User: How does this starting antibody Fv sit on its target, a Bacteroidota thioredoxin?

Target: MAEFQNILQSGKLVLVDFSAEWCGPCKMMAPVLKEVKERLGDAVTILKVDVDRNPAAARAYEVQGVPTLVLIRSGKTLWRQSGAMPAHQLMQIIQQHS

Starting design: VH: QVQLVQSGAEVKKPGASVKVSCKASGYTFTRYALHWVRQAPGQGLEWMGNITPYKGDTNYAEKFKNRVTMTRDTSISTAYMELSRLRSDDTAVYYCAREAYYIALAYWGQGTLVTVSS VL: DIVMTQSPLSLPVTPGEPASISCRSSQNLLAEFGVNLLEWYLQKPGQSPQLLIYKASNRASGVPDRFSGSGSGTDFTLKISRVEAEDVGVYYCFQSSSYPYTFGQGTKVEIK

Here is the predicted structure of the unmutated complex.
């Protein structure tokens, strides 16, 4: 988890996908995040966090349901949303905060 | 309404094992971690470990790692804590507690007294 | 392991007076997530512990506003602005930032 904080404090734009193995809609996000990474490359760092294996992270970011997407730079939350969404919408949000 | 109901008090001899149950109701059992905390008579609270019921993954405090086993039965929404090779200083009240989104130990069971005496 | 140290360990109070309990962690609780994952619990005589404060300063649902939490990093405080008879019991701070999770030793609050 110290590695997690190092990434969030790096100055890079970080998208965190809070997920769980029991979460059906979370599976829909895998191809979405793959497309986002393919298109945006180094403009965004994408982390997937399993809330069952990382409960302290989930508590810290007040994750009430999954999937939850959080966009962070330098430890500051820029945007967050619960629920799955399509790649084009997510890329638009990421670019608005670049 | 979230409820955690634990099994009854137990008296054990040194060297034996004890298995305490914690039956959950009022929520989706597999969605939240359950923690085990104990309290020796007149002493403070001590975190022992937790279990995530969906996959059964566990985290144990090092002090208990070689003697404790935390399990669950998702079909009856019940978690278990088994402590082996009991010693007299294992005499304590053992609590289960459920995690919430912001809170590690949001809901507590009523506790189970385990007495270890020769 | 993160050691949580409470002071004082015993706190006799007169009803209507304020009370203050200190909790110090051996490591900075902001290090993992930039958030103080520190909780305060009250165990009244003969009862299971109950949550008072989460994330250092947030009151749990149903907790009277005479209870307040403050502090960050390594130094945390629980205050009771006007102690009432039902506030007697043992108060624990608890960190849930890093495994193993750890409690302070407890502070026994009692009416003198």
């Amino acid at each position: 988890m110290a590695e997690f904080q190092n990434i969030l404090q790096s100055g890079k734009l970080v998208l965190v996908d809070f997920s769980a193995e029991w979460c059906g809609p979370c599976k829909m996000m895998a191809p979405v995040l793959k497309e986002v990474k393919e298109r945006l490359g180094d403009a965004v760092t994408i982390l997937k966090v399993d809330v069952d294996r990382n409960p302290a992270a989930a508590r810290a970011y007040e994750v009430q349901g999954v999937p939850t997407l959080v966009l962070i730079r330098s430890g500051k939350t820029l945007w967050r949303q619960s629920g799955a969404m399509p790649a084009h919408q997510l890329m638009q949000i990421i670019q608005q905060h670049s | 309404q979230v409820q955690l109901v634990q099994s009854g008090a137990e008296v054990k001899k040194p060297g034996a094992s004890v298995k305490v149950s914690c039956k959950a109701s009022g929520y989706t059992f597999t969605r939240y971690a359950l923690h085990w905390v104990r309290q020796a008579p007149g002493q403070g609270l001590e975190w022992m470990g937790n279990i995530t019921p969906y996959k059964g993954d566990t985290n144990y405090a090092e002090k208990f790692k070689n003697r404790v086993t935390m399990t669950r039965d998702t079909s009856i929404s019940t978690a278990y804590m088994e402590l082996s090779r009991l010693r007299s200083d294992d005499t304590a009240v053992y609590y289960c507690a459920r995690e919430a989104y912001y809170i590690a130990l949001a809901y507590w069971g009523q506790g189970t007294l385990v007495t270890v005496s020769s | 392991d993160i050691v949580m140290t409470q002071s004082p360990l015993s706190l006799p109070v007169t009803p209507g007076e304020p009370a203050s309990i200190s909790c110090r962690s051996s490591q900075n609780l902001l290090a993992e997530f930039g958030v103080n994952l520190l909780e305060w619990y009250l165990q009244k005589p003969g009862q299971s512990p109950q949550l008072l404060i989460y994330k250092a300063s947030n009151r749990a649902s149903g907790v009277p506003d005479r209870f307040s939490g403050s502090g960050s990093g390594t130094d945390f405080t629980l205050k009771i602005s006007r102690v009432e008879a039902e506030d007697v019991g043992v108060y624990y701070c608890f960190q849930s930032s890093s495994y193993p999770y750890t409690f302070g030793q407890g502070t026994k609050v009692e009416i003198k």

Model: Its chains meet around target Arg59, which forms a salt bridge with heavy-chain Glu99 and hydrogen bonds with light-chain Ser96 and Tyr101. Light-chain Phe33 covers a hydrophobic helical patch, while heavy-chain loops reach target Trp22, Asp52 and Gln64. Numbering is sequential along each chain. Structures and outcomes alike are computed, with nothing measured in a lab.

User: What happens with heavy-chain glutamate 99 to tyrosine and tyrosine 101 to phenylalanine, plus light-chain valine 35 to isoleucine?

Model: A large predicted loss, with no reliable pose. Tyrosine cannot replace glutamate's charge opposite target Arg59, a plausible cause, though the mutations are not separated.

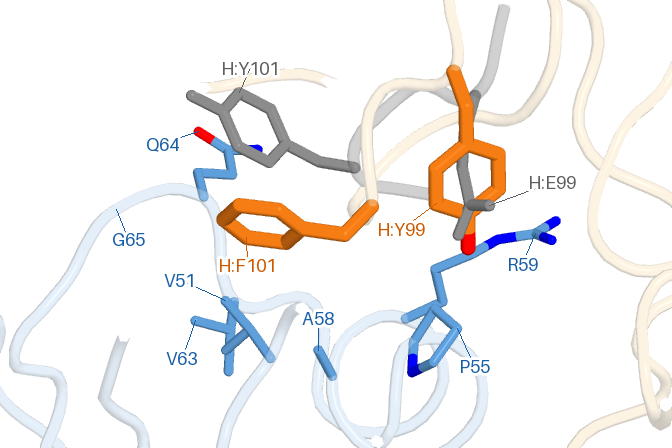
Heavy-chain glutamate 99 to tyrosine and tyrosine 101 to phenylalanine, old side chains gray and new orange, near target Arg59 and Gln64 in blue. These views use one predicted model apiece and draw its polar contacts as dashes; the text goes by what most predictions agree on, which may be fewer bonds.

User: Heavy-chain aspartate 57 and tyrosine 102 both to glycine, with light-chain alanine 31 to threonine?

Model: This ranks far lower, and its placement is uncertain. The glycines remove side chains that paired with target Arg53 and hydrogen-bonded to Gln64, and may loosen the loops.

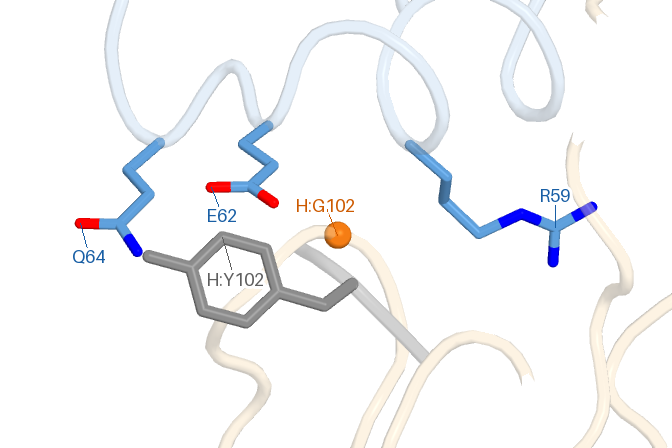
Heavy-chain tyrosine 102 to glycine, near target Glu62 and Gln64.

User: Heavy-chain threonine 30 to leucine, arginine 31 to proline and tyrosine 54 to tryptophan?

Model: The modelled interaction gets much weaker. The mutated positions keep their contacts around target Trp22, while heavy-chain Thr52 leaves target Asp52. That hardly explains such a drop.

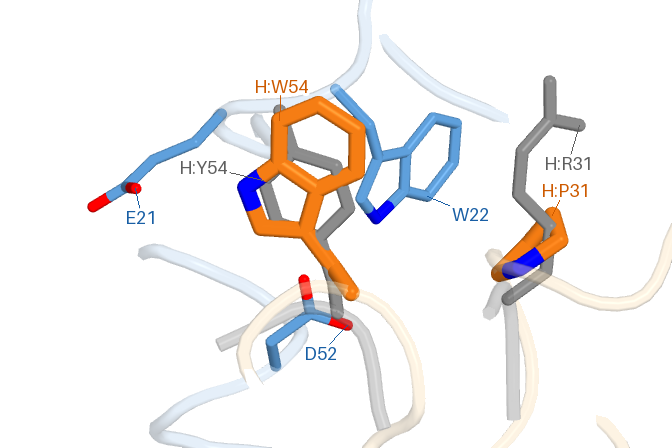
Heavy-chain arginine 31 to proline and tyrosine 54 to tryptophan, beside target Glu21 and Trp22.

User: Light-chain glutamate 32 to valine, phenylalanine 33 to leucine and leucine 37 to phenylalanine?

Model: It ranks far lower, without a dependable pose. Phe33 and Leu37 both lay against target Ala56 and Ala60, so shape probably matters there alongside hydrophobicity.

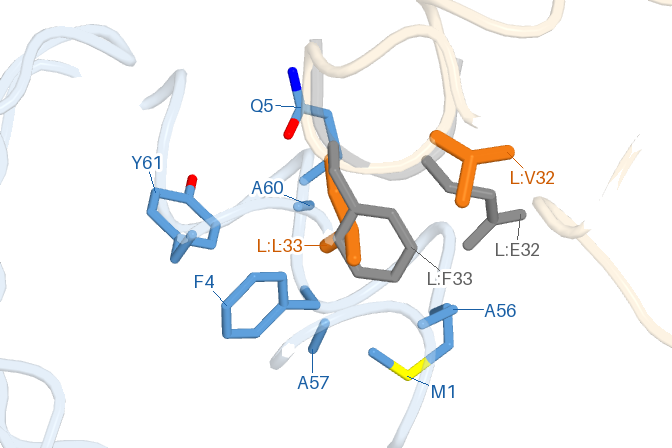
Light-chain glutamate 32 to valine and phenylalanine 33 to leucine, overlaid on the incumbent's pose near target Met1 and Phe4.

User: Heavy-chain tyrosine 54 to leucine, with light-chain glycine 34 to serine and leucine 37 to asparagine?

Model: The predicted loss is large and the pose unresolved. Tyr54's ring rested against target Glu21 and Trp22, and polar asparagine may poorly suit the alanines Leu37 covered.

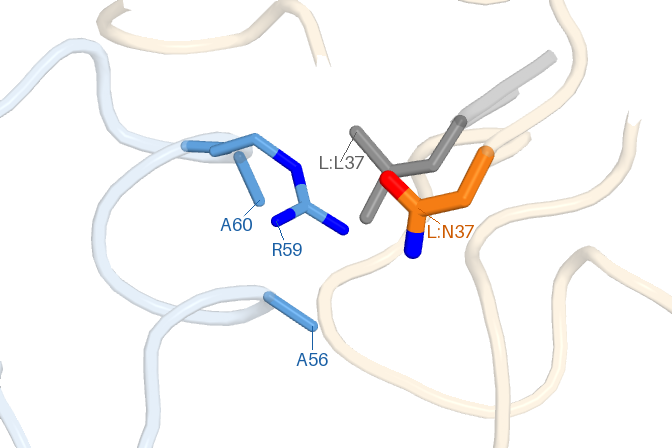
Light-chain leucine 37 to asparagine, by target Ala56, Arg59 and Ala60.

User: Heavy-chain threonine 52 to serine and aspartate 57 to asparagine, with light-chain serine 96 to aspartate?

Model: This ranks far below the incumbent, still the starting design. Its contacts are uncertain, but neutralizing target Arg53's partner and trimming the threonine against target Asp52 could both hurt.

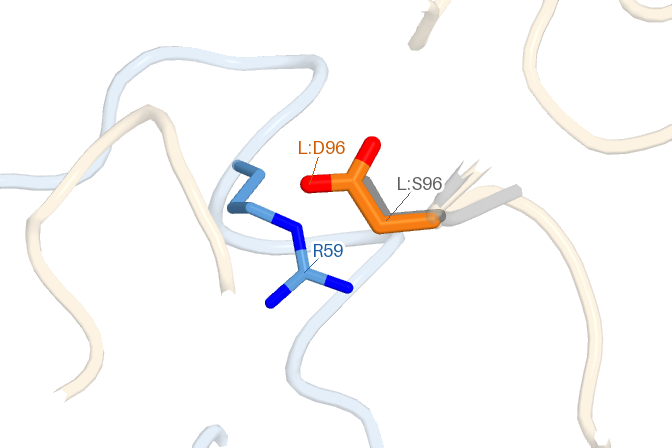
Light-chain serine 96 to aspartate, beside target Arg59.

User: Heavy-chain arginine 31 to histidine, with light-chain glutamate 32 to isoleucine and serine 96 to aspartate?

Model: A predicted gain, and all three carry forward. Asp96 keeps the backbone hydrogen bond to target Arg59 and adds packing and a salt bridge. His31 stays on target Trp22, Ile32 only grazes target Met1 and Gln5, and heavy-chain Tyr101 loses its hydrogen bond to target Gln64. The new charge pair may help, but Asp96 was also in the previous round, so its companions matter.

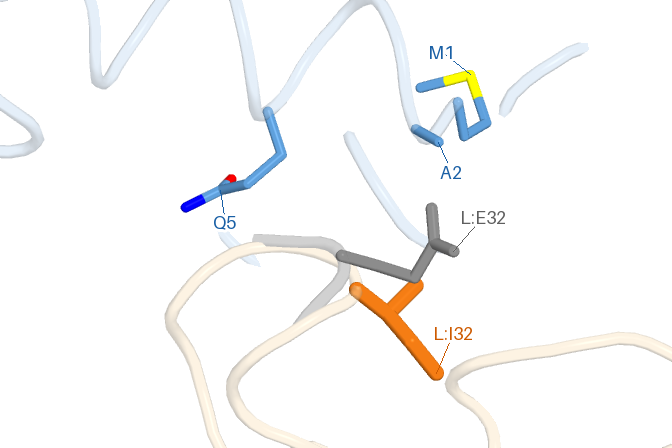
Light-chain glutamate 32 to isoleucine, near target Met1 and Gln5.

User: Heavy-chain tyrosine 102 to asparagine, with light-chain leucine 37 to asparagine and tyrosine 99 to lysine?

Model: The modelled interaction gets far weaker, leaving no clear pose. Both tyrosines only brush the target in the incumbent, so suspicion falls on losing Leu37's packing against target Ala56 and Arg59.

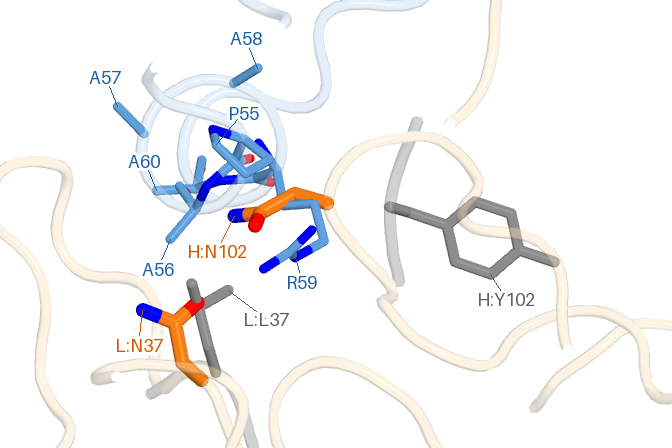
Heavy-chain tyrosine 102 and light-chain leucine 37 to asparagine, overlaid on the incumbent's pose near target Ala56 and Arg59.

User: Heavy-chain alanine 33 to leucine alone?

Model: It ranks higher and becomes the incumbent. Alanine made no consistent contact, whereas leucine reaches target Asp52 and Pro55, apparently filling unused space.

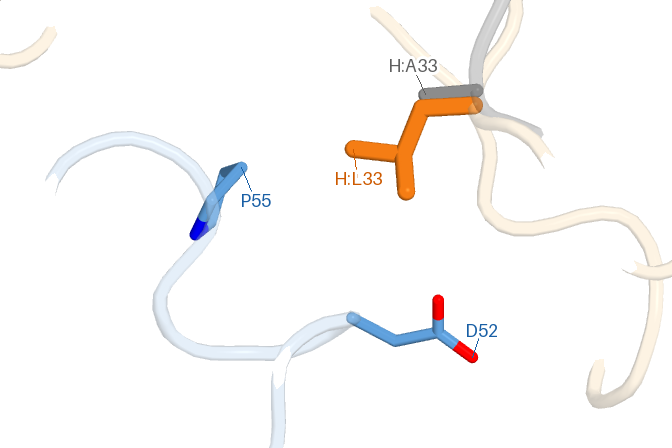
Heavy-chain alanine 33 to leucine, beside target Asp52 and Pro55.

User: Heavy-chain tyrosine 101 to threonine?

Model: The ranking is essentially unchanged, so the incumbent stays. Threonine still touches target Gln64 but gives up Glu62. Heavy-chain Tyr102 takes over that packing and hydrogen-bonds to target Gln64, perhaps compensating.

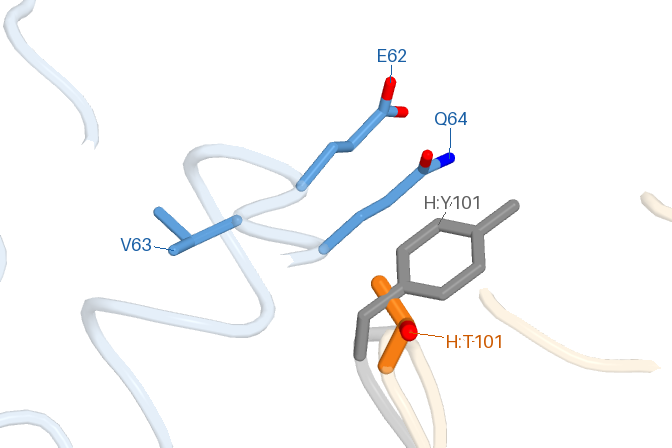
Heavy-chain tyrosine 101 to threonine, near target Glu62 and Gln64.

User: That mutation together with heavy-chain threonine 30 to isoleucine and threonine 52 to isoleucine?

Model: The modelled interaction gets stronger, and all three are kept. Ile30 lies against target Trp22 and hydrogen-bonds to it through the backbone, while Ile52 extends its position's packing from target Asp52 to Arg53. Meanwhile heavy-chain Leu33 leaves target Pro55, and heavy-chain Lys55 loses its salt bridge to target Glu21. Since Thr101 alone was neutral, one or both isoleucines probably contribute.

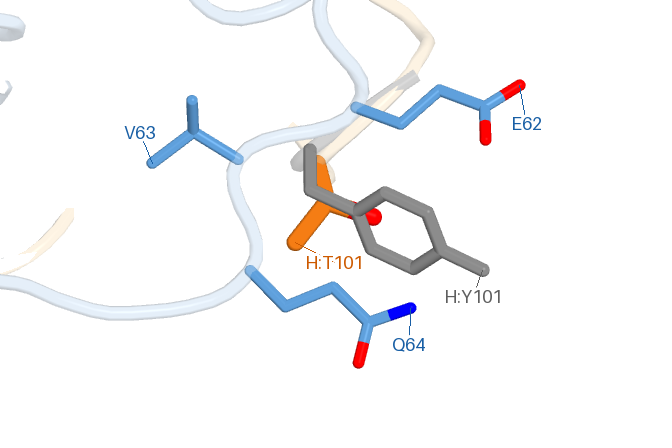
Heavy-chain tyrosine 101 to threonine, with target Glu62, Val63 and Gln64.

User: Heavy-chain isoleucine 52 to asparagine?

Model: A large predicted loss. Asparagine still touches target Asp52 but not Arg53. Heavy-chain Asp57 also loses its salt bridge, and heavy-chain Ile30 its hold on target Trp22, suggesting that a beta-branched side chain here helps seat its neighbors.

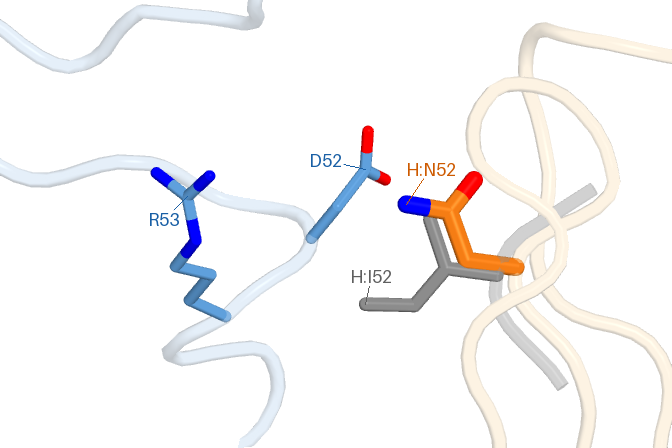
Heavy-chain isoleucine 52 to asparagine, beside target Asp52 and Arg53.

User: Heavy-chain leucine 33 to phenylalanine and lysine 55 to histidine, with light-chain tyrosine 99 to arginine?

Model: This ranks much lower and cannot be placed reliably. Phenylalanine might overcrowd leucine's spot against target Asp52, or arginine might be unwelcome near the target's own arginines.

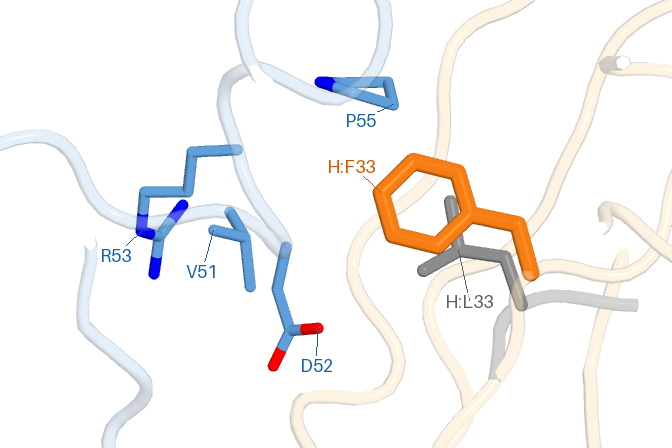
Heavy-chain leucine 33 to phenylalanine, near target Asp52 and Pro55.

User: Light-chain phenylalanine 33 to leucine, serine 97 to aspartate and tyrosine 101 to arginine?

Model: The modelled interaction gets much weaker. Leu33 meets target Tyr61 instead of the broad patch phenylalanine covered. Position 101's hydrogen bond to target Arg59 disappears, as does the backbone one from light-chain Asp96. A new salt bridge from light-chain Glu39 to that arginine apparently cannot compensate.

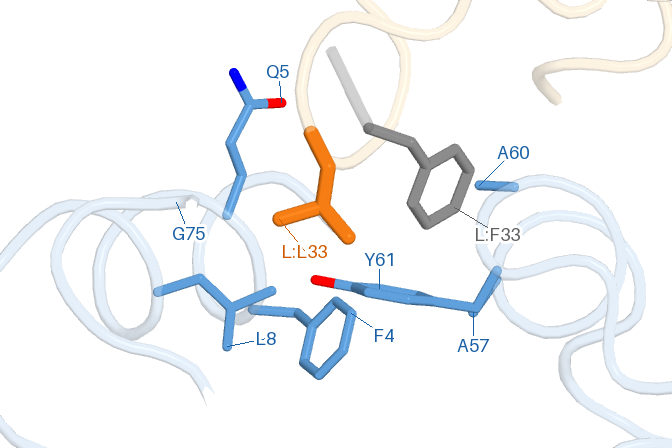
Light-chain phenylalanine 33 to leucine, near target Phe4, Ala60 and Tyr61.

User: Heavy-chain tyrosine 102 to lysine?

Model: It ranks about level and is not kept. Lysine retains packing against target Glu62 and adds a salt bridge there, but drops the hydrogen bond to Gln64, seemingly an even trade.

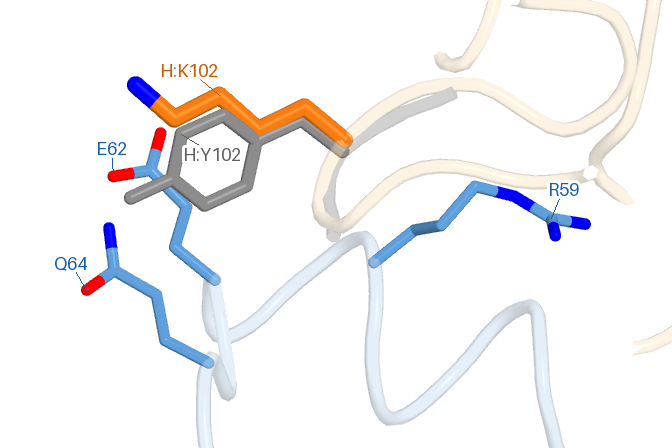
Heavy-chain tyrosine 102 to lysine, near target Glu62 and Gln64.

User: Which design ranks highest overall?

Model: The incumbent, a large predicted gain over the start: VH: QVQLVQSGAEVKKPGASVKVSCKASGYTFIHYLLHWVRQAPGQGLEWMGNIIPYKGDTNYAEKFKNRVTMTRDTSISTAYMELSRLRSDDTAVYYCAREATYIALAYWGQGTLVTVSS VL: DIVMTQSPLSLPVTPGEPASISCRSSQNLLAIFGVNLLEWYLQKPGQSPQLLIYKASNRASGVPDRFSGSGSGTDFTLKISRVEAEDVGVYYCFQDSSYPYTFGQGTKVEIK

It carries heavy-chain Ile30, His31, Leu33, Ile52 and Thr101, plus light-chain Ile32 and Asp96, and its modelled interface is confident.

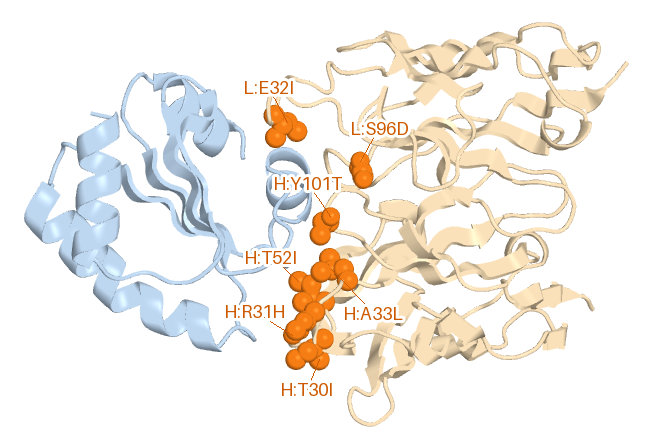
The final complex, target pale blue and binder pale orange, with mutated side chains as orange spheres.

User: What does this target want from a binder?

Model: The predictions favor acidic partners for its arginines: heavy-chain Asp57 for target Arg53, and heavy-chain Glu99 and light-chain Asp96 for target Arg59, supported by light-chain Tyr101's hydrogen bond. They favor aliphatic side chains at heavy-chain 30, 33 and 52, against target Trp22, Asp52 and Arg53, and light-chain Phe33 and Leu37 over the helical patch. Heavy-chain 101 tolerates threonine, and 102 lysine. They disfavor asparagine at heavy-chain 52 and, judging only from combined mutations, neutralizing those acids or reshaping the light-chain hydrophobic pair.